Side-chain preferences of a minibinder against archaeal Cas2

The target is the CRISPR-associated endoribonuclease Cas2 from Archaea, or possibly one domain of it. The site is a mostly helical surface where hydrophobic side chains lie among charged ones, many of them basic.

Target sequence: MKVYKVNYAKIYVAKKREIFKYSEILFFFVYVVVAYDISDEKVRGKVRRLLRRYGLSYISRSVYGGRLSWNRSLFLSEKIARILGGRDSVAFIPVQNADFSRTLIVVKNKVSRNELQVIFAGEDF

Starting minibinder, 86 residues: NEKLSAEELAEILIKMAEGFIDDPQLFEEFKEAIKDLLKNLKNGKYAEAFKSFMKVIRVLAEVGDDSDDADEAMDEIEDAIVSILQ

Here is the predicted structure of the unmutated complex.
Amino acid sequence: MKVYKVNYAKIYVAKKREIFKYSEILFFFVYVVVAYDISDEKVRGKVRRLLRRYGLSYISRSVYGGRLSWNRSLFLSEKIARILGGRDSVAFIPVQNADFSRTLIVVKNKVSRNELQVIFAGEDF
Amino acid sequence: NEKLSAEELAEILIKMAEGFIDDPQLFEEFKEAIKDLLKNLKNGKYAEAFKSFMKVIRVLAEVGDDSDDADEAMDEIEDAIVSILQ
Repeated sequence: MKVYKVNYAKIYVAKKREIFKYSEILFFFVYVVVAYDISDEKVRGKVRRLLRRYGLSYISRSVYGGRLSWNRSLFLSEKIARILGGRDSVAFIPVQNADFSRTLIVVKNKVSRNELQVIFAGEDF
Repeated sequence: NEKLSAEELAEILIKMAEGFIDDPQLFEEFKEAIKDLLKNLKNGKYAEAFKSFMKVIRVLAEVGDDSDDADEAMDEIEDAIVSILQ
């Protein structure tokens, strides 16, 4: 991991140095893993559609992930909170690109890498 | 001549939101939160700016879960934040 070409916060440095200085407020470039526990199928379907609308992709049952800025994750989380049932929950887990790229997908008799996050347009800014 | 003040950016965002936030109380909440956000960013008060930002996104989420205007407003708000911080 000596190459910094996929550090999305660095990509903004040349153009928007002040934004990088405040990244803890907004986390402009982050990957997110979203795991949900939702009882009602209609609500679960709405949540899946929202996650896909924001560019997140299926990882495993009840788990989505992909590139989404933290400010957009916060906004999406507020939208989801308004439609959940009282016992439902959804977790947004921010991860760095390097960690997300090392995701393992395990099924019976097979282990593979998660290939969802590769080259999204964000590598080229 | 080219860079807008925090106050001018707030007025632009408020005028934009007036076009799609119909609830008067919700609109007043948006106005207060956006003014606080941009002023706190200008003054380097980042913890307070984050609190104001959370209020802004809560108001926008309440407008509706399928509001294209609220989603678009997020783009304009991010642009205003960038403008203040550059």

All structures and binding outcomes are predictions from modelled interfaces, not measurements. Initially, binder helix 3 covers target Leu74, Phe75 and Glu78, while helix 4 pairs acidic residues with target Arg72 and Lys79. Each step edits the best design so far and is compared with it.

The first step combines M54H and L60Y in helix 3, where binder Met54 packs on target Leu74 and Leu60 on target Phe75. Carrying both edits, the modelled complex appears far less stable, and no reliable pose emerges. A polar ring and a bulkier one may suit this hydrophobic patch poorly, though their effects cannot be separated.

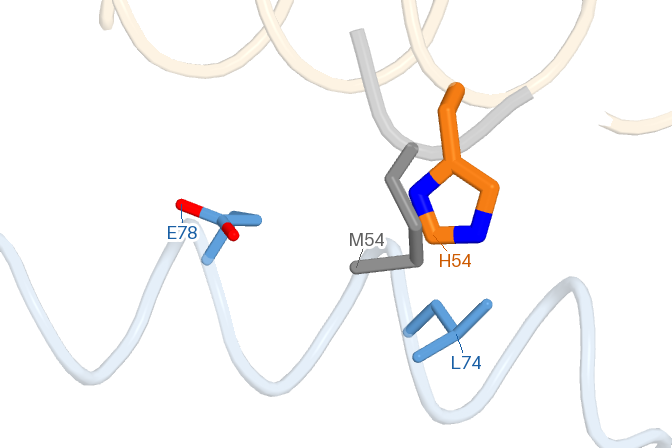
M54H near target Leu74 and Glu78, with the old side chain gray, the new one orange and target residues blue. Throughout, dashed lines are the polar contacts of just the one model drawn; the description keeps to bonds found in a majority of the models.

D66F replaces a binder loop aspartate that only grazes target Arg53. It produces tighter predicted binding and is carried forward. The new ring lies against target Lys46, Arg49, Leu50 and Arg53, probably exploiting the leucine and the aliphatic stems of the basic residues. Binder Asp65 also gains a salt bridge to target Lys46.

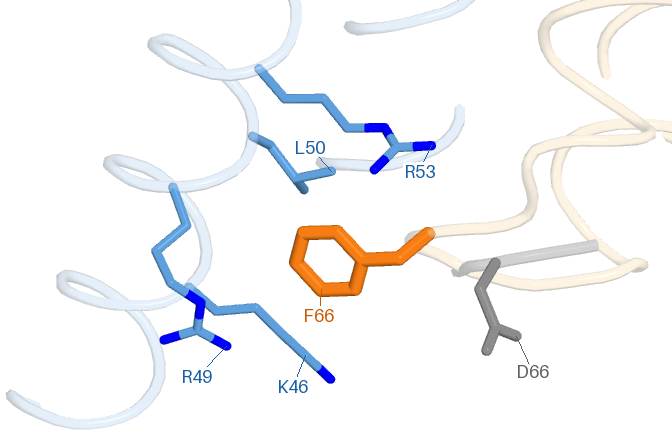
D66F with target Lys46, Arg49, Leu50 and Arg53.

Y46H changes a helix 3 residue that rests on target Tyr22. The edit is predicted to be roughly neutral and is not kept. Histidine retains that contact and adds target Ile19, suggesting that a smaller ring suffices here.

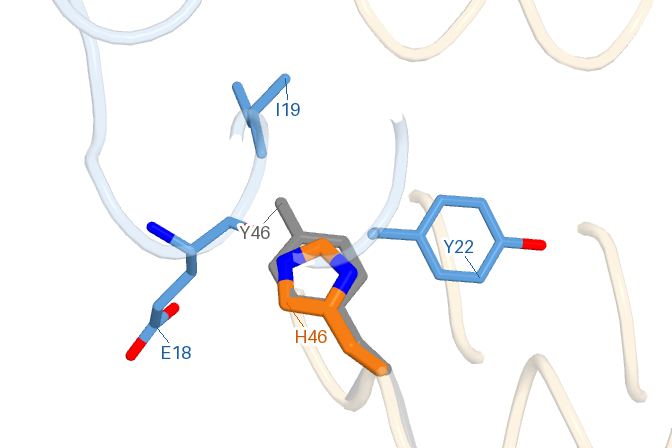
Y46H near target Glu18, Ile19 and Tyr22, with the old binder overlaid on the new pose.

A61V enlarges a helix 3 alanine that sits against target Glu78 and Lys79. With it, the complex is predicted to be far less stable and has no dependable pose. The helices probably approach too closely here for a branched side chain.

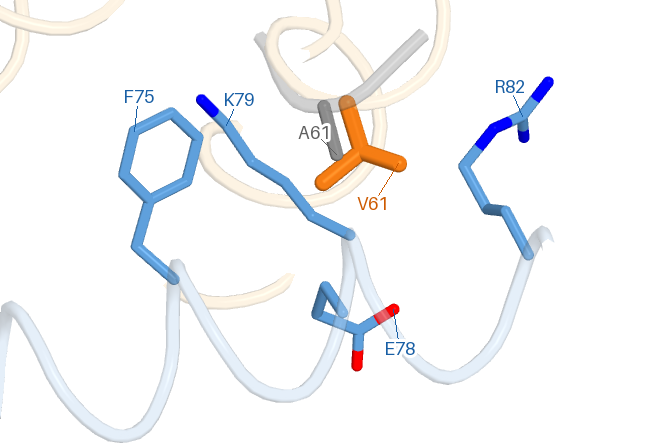
A61V overlaid on the earlier pose, near target Phe75, Glu78, Lys79 and Arg82.

R58Y replaces the helix 3 arginine that packs on target Glu78 and forms a salt bridge with it. The result is much weaker predicted binding, with the binder's placement uncertain. Tyrosine cannot supply the positive charge, which suggests that this ion pair matters.

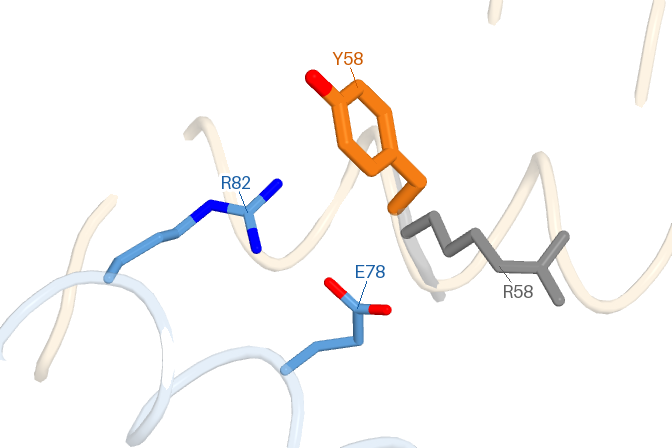
R58Y with target Glu78 and Arg82.

E62P alters a helix 3 glutamate lying against target Arg82. It is predicted to be detrimental to binding. Proline still touches the arginine, but the pose moves and binder Phe50 and Phe53 lose target Ile25. Proline may distort the helix, and it removes a charge complementary to the arginine.

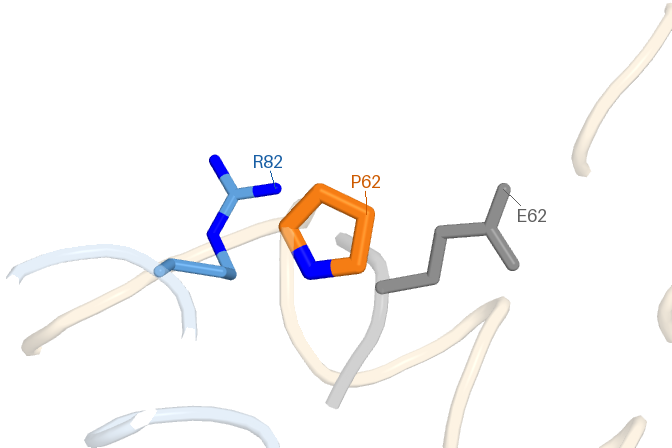
E62P with target Arg82.

The next step pairs I57V with D71P. Binder Ile57 contacts target Leu74, Phe75 and Glu78, while Asp71 in helix 4 makes polar bonds to target Arg53, Tyr54, Arg72 and Lys79. The modelled complex appears far less stable and lacks a trustworthy pose. Reduced central packing, a lost charge network or a kinked helix could each be responsible.

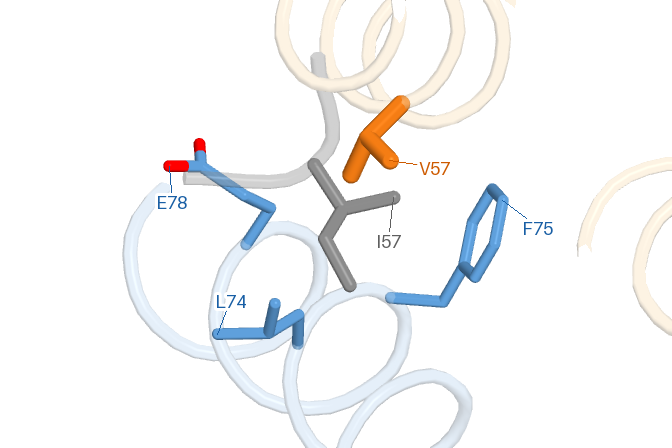
I57V with target Leu74, Phe75 and Glu78.

A47E and F53M both lie in helix 3, where Ala47 brushes target Tyr22 and Phe53 packs on target Ile25 and Asn71. Together they give much weaker predicted binding. Glu47 remains marginal, Met53 keeps only Asn71, and in the shifted pose binder Ala61 leaves target Glu78 and Lys79. The ring may help seat the helix, but the added charge could also contribute.

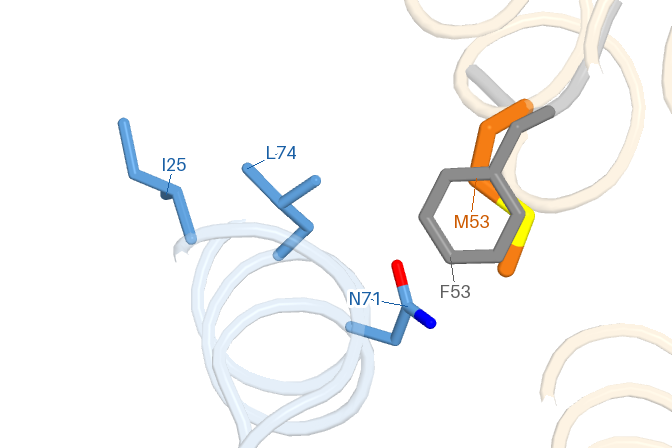
F53M with target Ile25, Asn71 and Leu74.

M74F and E78D edit helix 4. Binder Met74 lies on target Arg72 and Phe75, and binder Glu78 touches target Phe28 and pairs with Arg72. The combination is predicted to benefit binding, and both edits are kept. Phe74 holds the methionine's contacts and adds target Asn71, whereas Asp78 loses the salt bridge and only skims Asn71. Broader aromatic packing is a plausible cause, although neither edit is tested alone.

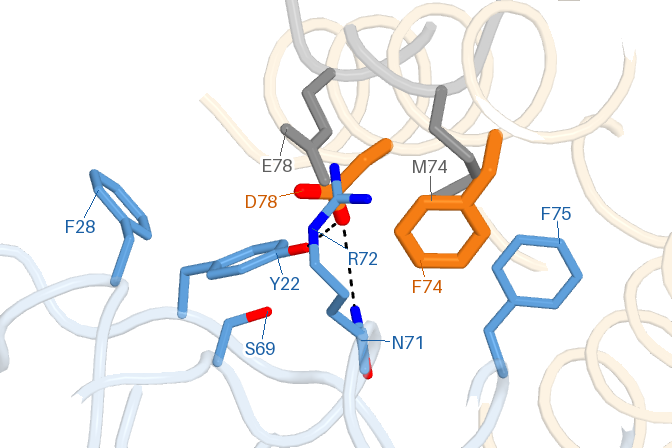
M74F and E78D with target Phe28, Asn71, Arg72 and Phe75.

E62D shortens the binder glutamate that packs on target Arg82. The modelled complex appears about as stable as the best design so far, which stays unchanged. Aspartate forms a salt bridge with Arg82, and binder Arg58 and Ala61 also reach that residue, yet these contacts bring no clear gain.

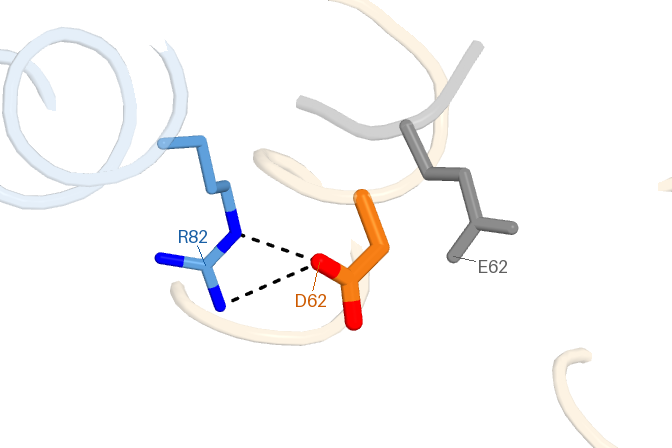
E62D with target Arg82.

A49L is then combined with E62D, joining a helix 3 position without steady target contact to the one beside target Arg82. Predicted binding is essentially unaltered, and the pair is not adopted. The pose shifts and the salt bridge recurs, but Leu49 hardly reaches target Ile19, probably too peripheral a contact to help.

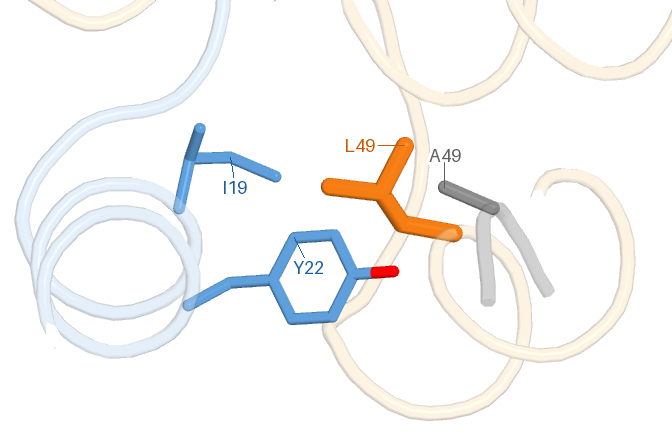
A49L near target Ile19 and Tyr22, with the old binder overlaid on the new pose.

A73L and F74M change neighbours in helix 4. Binder Ala73 has no lasting target contact, while Phe74 covers target Asn71, Arg72 and Phe75. The pair is predicted to be strongly detrimental. Met74 gives up Asn71 and Leu73 stays off the target. This fits a preference for the ring, though leucine might also disturb the binder's own packing.

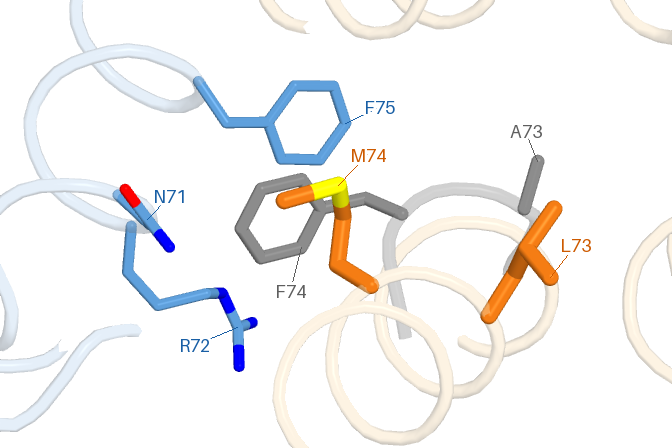
F74M and A73L with target Asn71, Arg72 and Phe75.

L60W and E62Y replace the helix 3 residues that meet target Phe75 and Arg82, respectively. Carrying them, the modelled complex appears far less stable, with no well-defined pose. As in the step containing L60Y, a large ring at position 60 may crowd Phe75, but both steps include another edit.

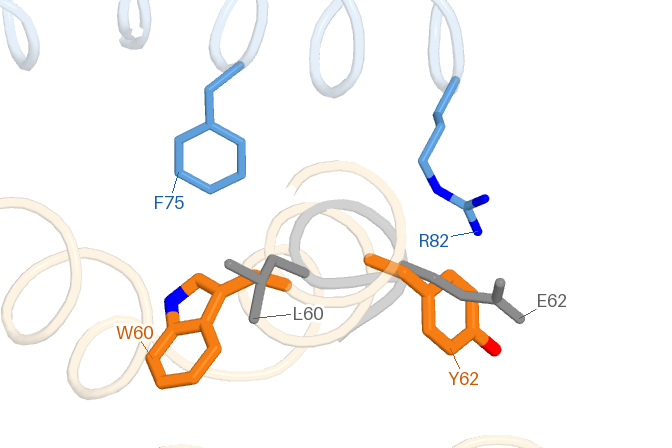
L60W and E62Y overlaid on the earlier pose, near target Phe75 and Arg82.

Y46D and F53R alter helix 3 residues that now contact target Ile19 and Asn71, respectively. They yield much weaker predicted binding and no credible pose. Exchanging two rings for charges probably sacrifices packing, though the share of each is unknown.

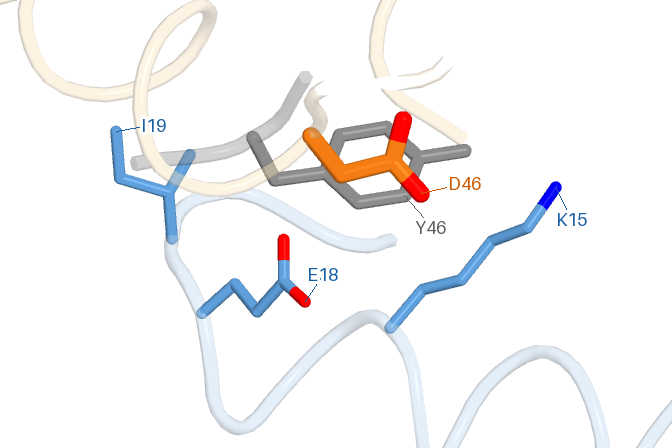
Y46D overlaid on the earlier pose, near target Lys15, Glu18 and Ile19.

E62D is next paired with D65P. Binder Glu62 rests on target Arg82, and loop residue Asp65 has a salt bridge to target Lys46 and a backbone hydrogen bond with Lys79. The pair is predicted to be beneficial, and both edits are carried forward. In a shifted pose, Asp62 pairs with Arg82, while Pro65 keeps the hydrogen bond and trades the salt bridge for packing on target Lys79 and Ile83. Since E62D alone is neutral, proline likely drives the gain, perhaps also by stiffening the loop.

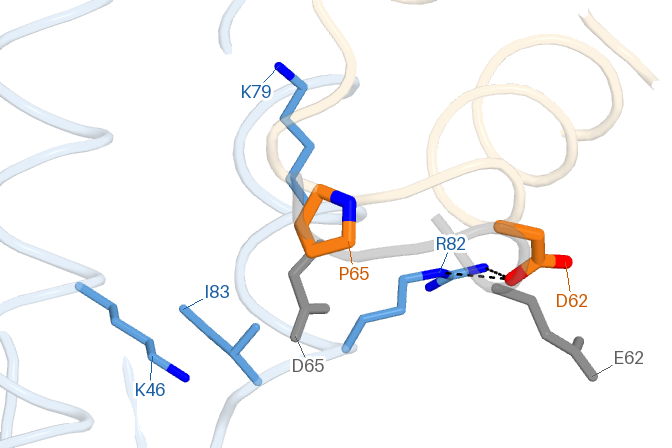
D65P and E62D with target Lys46, Lys79, Arg82 and Ile83.

E2A and V82S affect distant parts of the binder. Glu2, near the N-terminus, has no steady target contact, and Val82 in helix 4 packs on target Tyr8. The complex is predicted to be far less stable, and its pose is unresolved. The original contacts do not explain so large a loss.

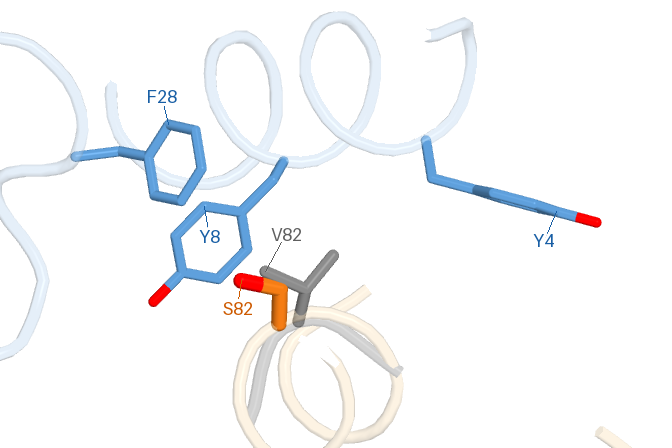
V82S overlaid on the earlier pose, near target Tyr4, Tyr8 and Phe28.

A49G and A61H replace two helix 3 alanines, the first off the interface and the second against target Glu78, Lys79 and Arg82. The outcome is much weaker predicted binding. His61 adds packing and a hydrogen bond to the backbone of target Phe75, but binder Arg58 loses its packing on target Glu78, and Pro65 its packing on Lys79 and Ile83. Crowding at position 61 would agree with A61V, although glycine may also weaken the helix.

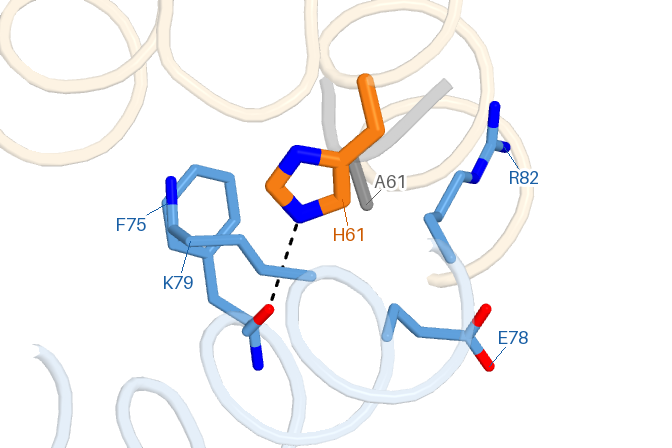
A61H with target Phe75, Glu78, Lys79 and Arg82.

P65D and D68E change the loop proline on target Lys79 and Ile83 and a helix 4 aspartate paired with target Arg53. They are predicted to be detrimental to binding. Both new residues make only glancing contacts, and binder Phe66 loses target Lys46. Lost loop packing and the broken salt bridge may both contribute.

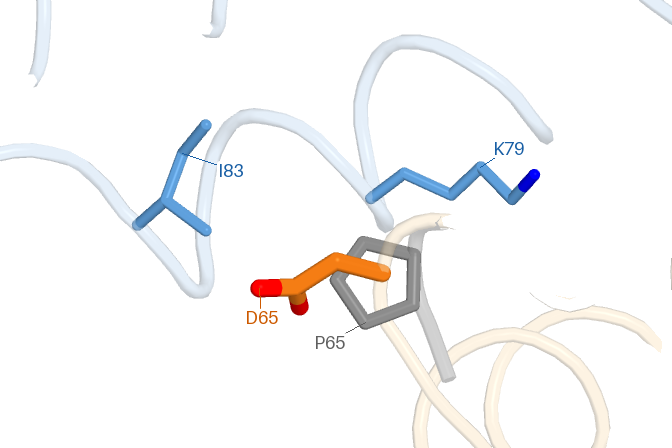
P65D with target Lys79 and Ile83.

V82S alone replaces the binder valine that touches target Tyr8. The modelled complex appears about equally stable, and the edit is not kept. The pose shifts and serine makes no steady contact, so the Tyr8 contact seems dispensable. The earlier large loss therefore points to E2A or the combination, for reasons the contacts do not reveal.

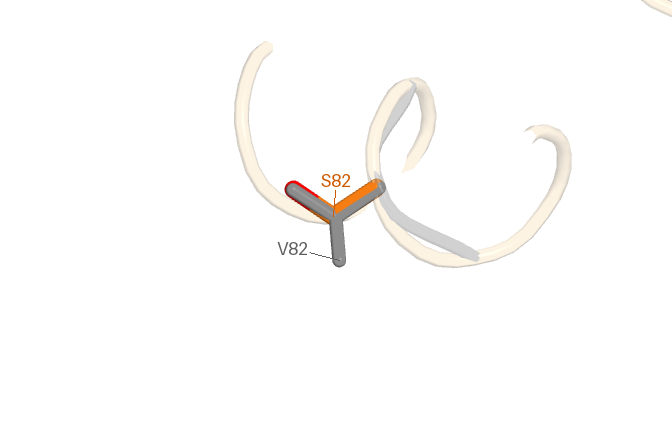
V82S with the old binder overlaid on the new pose and no target residue close enough to draw.

The best design overall carries E62D, D65P, D66F, M74F and E78D. It is predicted to bind far better than the starting design, with a confidently modelled interface.

Final sequence: NEKLSAEELAEILIKMAEGFIDDPQLFEEFKEAIKDLLKNLKNGKYAEAFKSFMKVIRVLADVGPFSDDADEAFDEIDDAIVSILQ

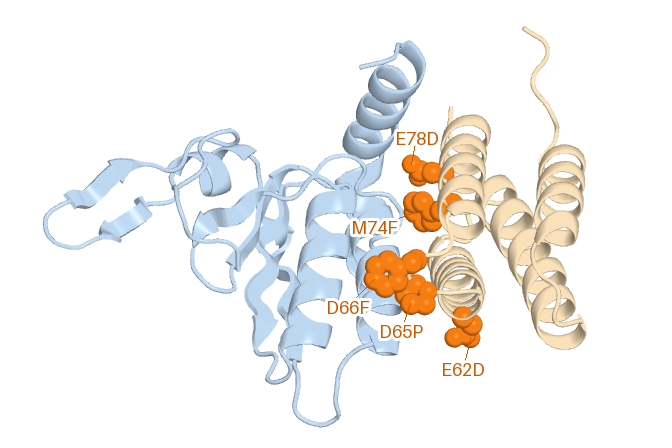
The final complex, with the target pale blue, the binder pale orange and side chains that differ from the start as orange spheres.

The predictions favor a close-fitting hydrophobic center on target Leu74 and Phe75, supplied by binder Phe50, Phe53, Met54, Ile57, Leu60 and Phe74, with a small alanine at position 61. In the binder loop, they favor phenylalanine at 66 against target Lys46, Arg49 and Leu50, and proline at 65 against Lys79 and Ile83. Complementary charges surround this center: binder Arg58 pairs with target Glu78, and binder Asp68, Asp71 and Asp75 meet target Arg53, Lys79 and Arg72. Either acidic residue serves at binder position 62, while 46 tolerates histidine and 82 serine.

The clearest changes to avoid are added bulk at binder position 61, replacing Arg58 with tyrosine, and proline at 62. Large rings at 60, loss of the rings at 53 or 74, and proline at 71 also appear unfavorable, though that evidence comes only from paired edits.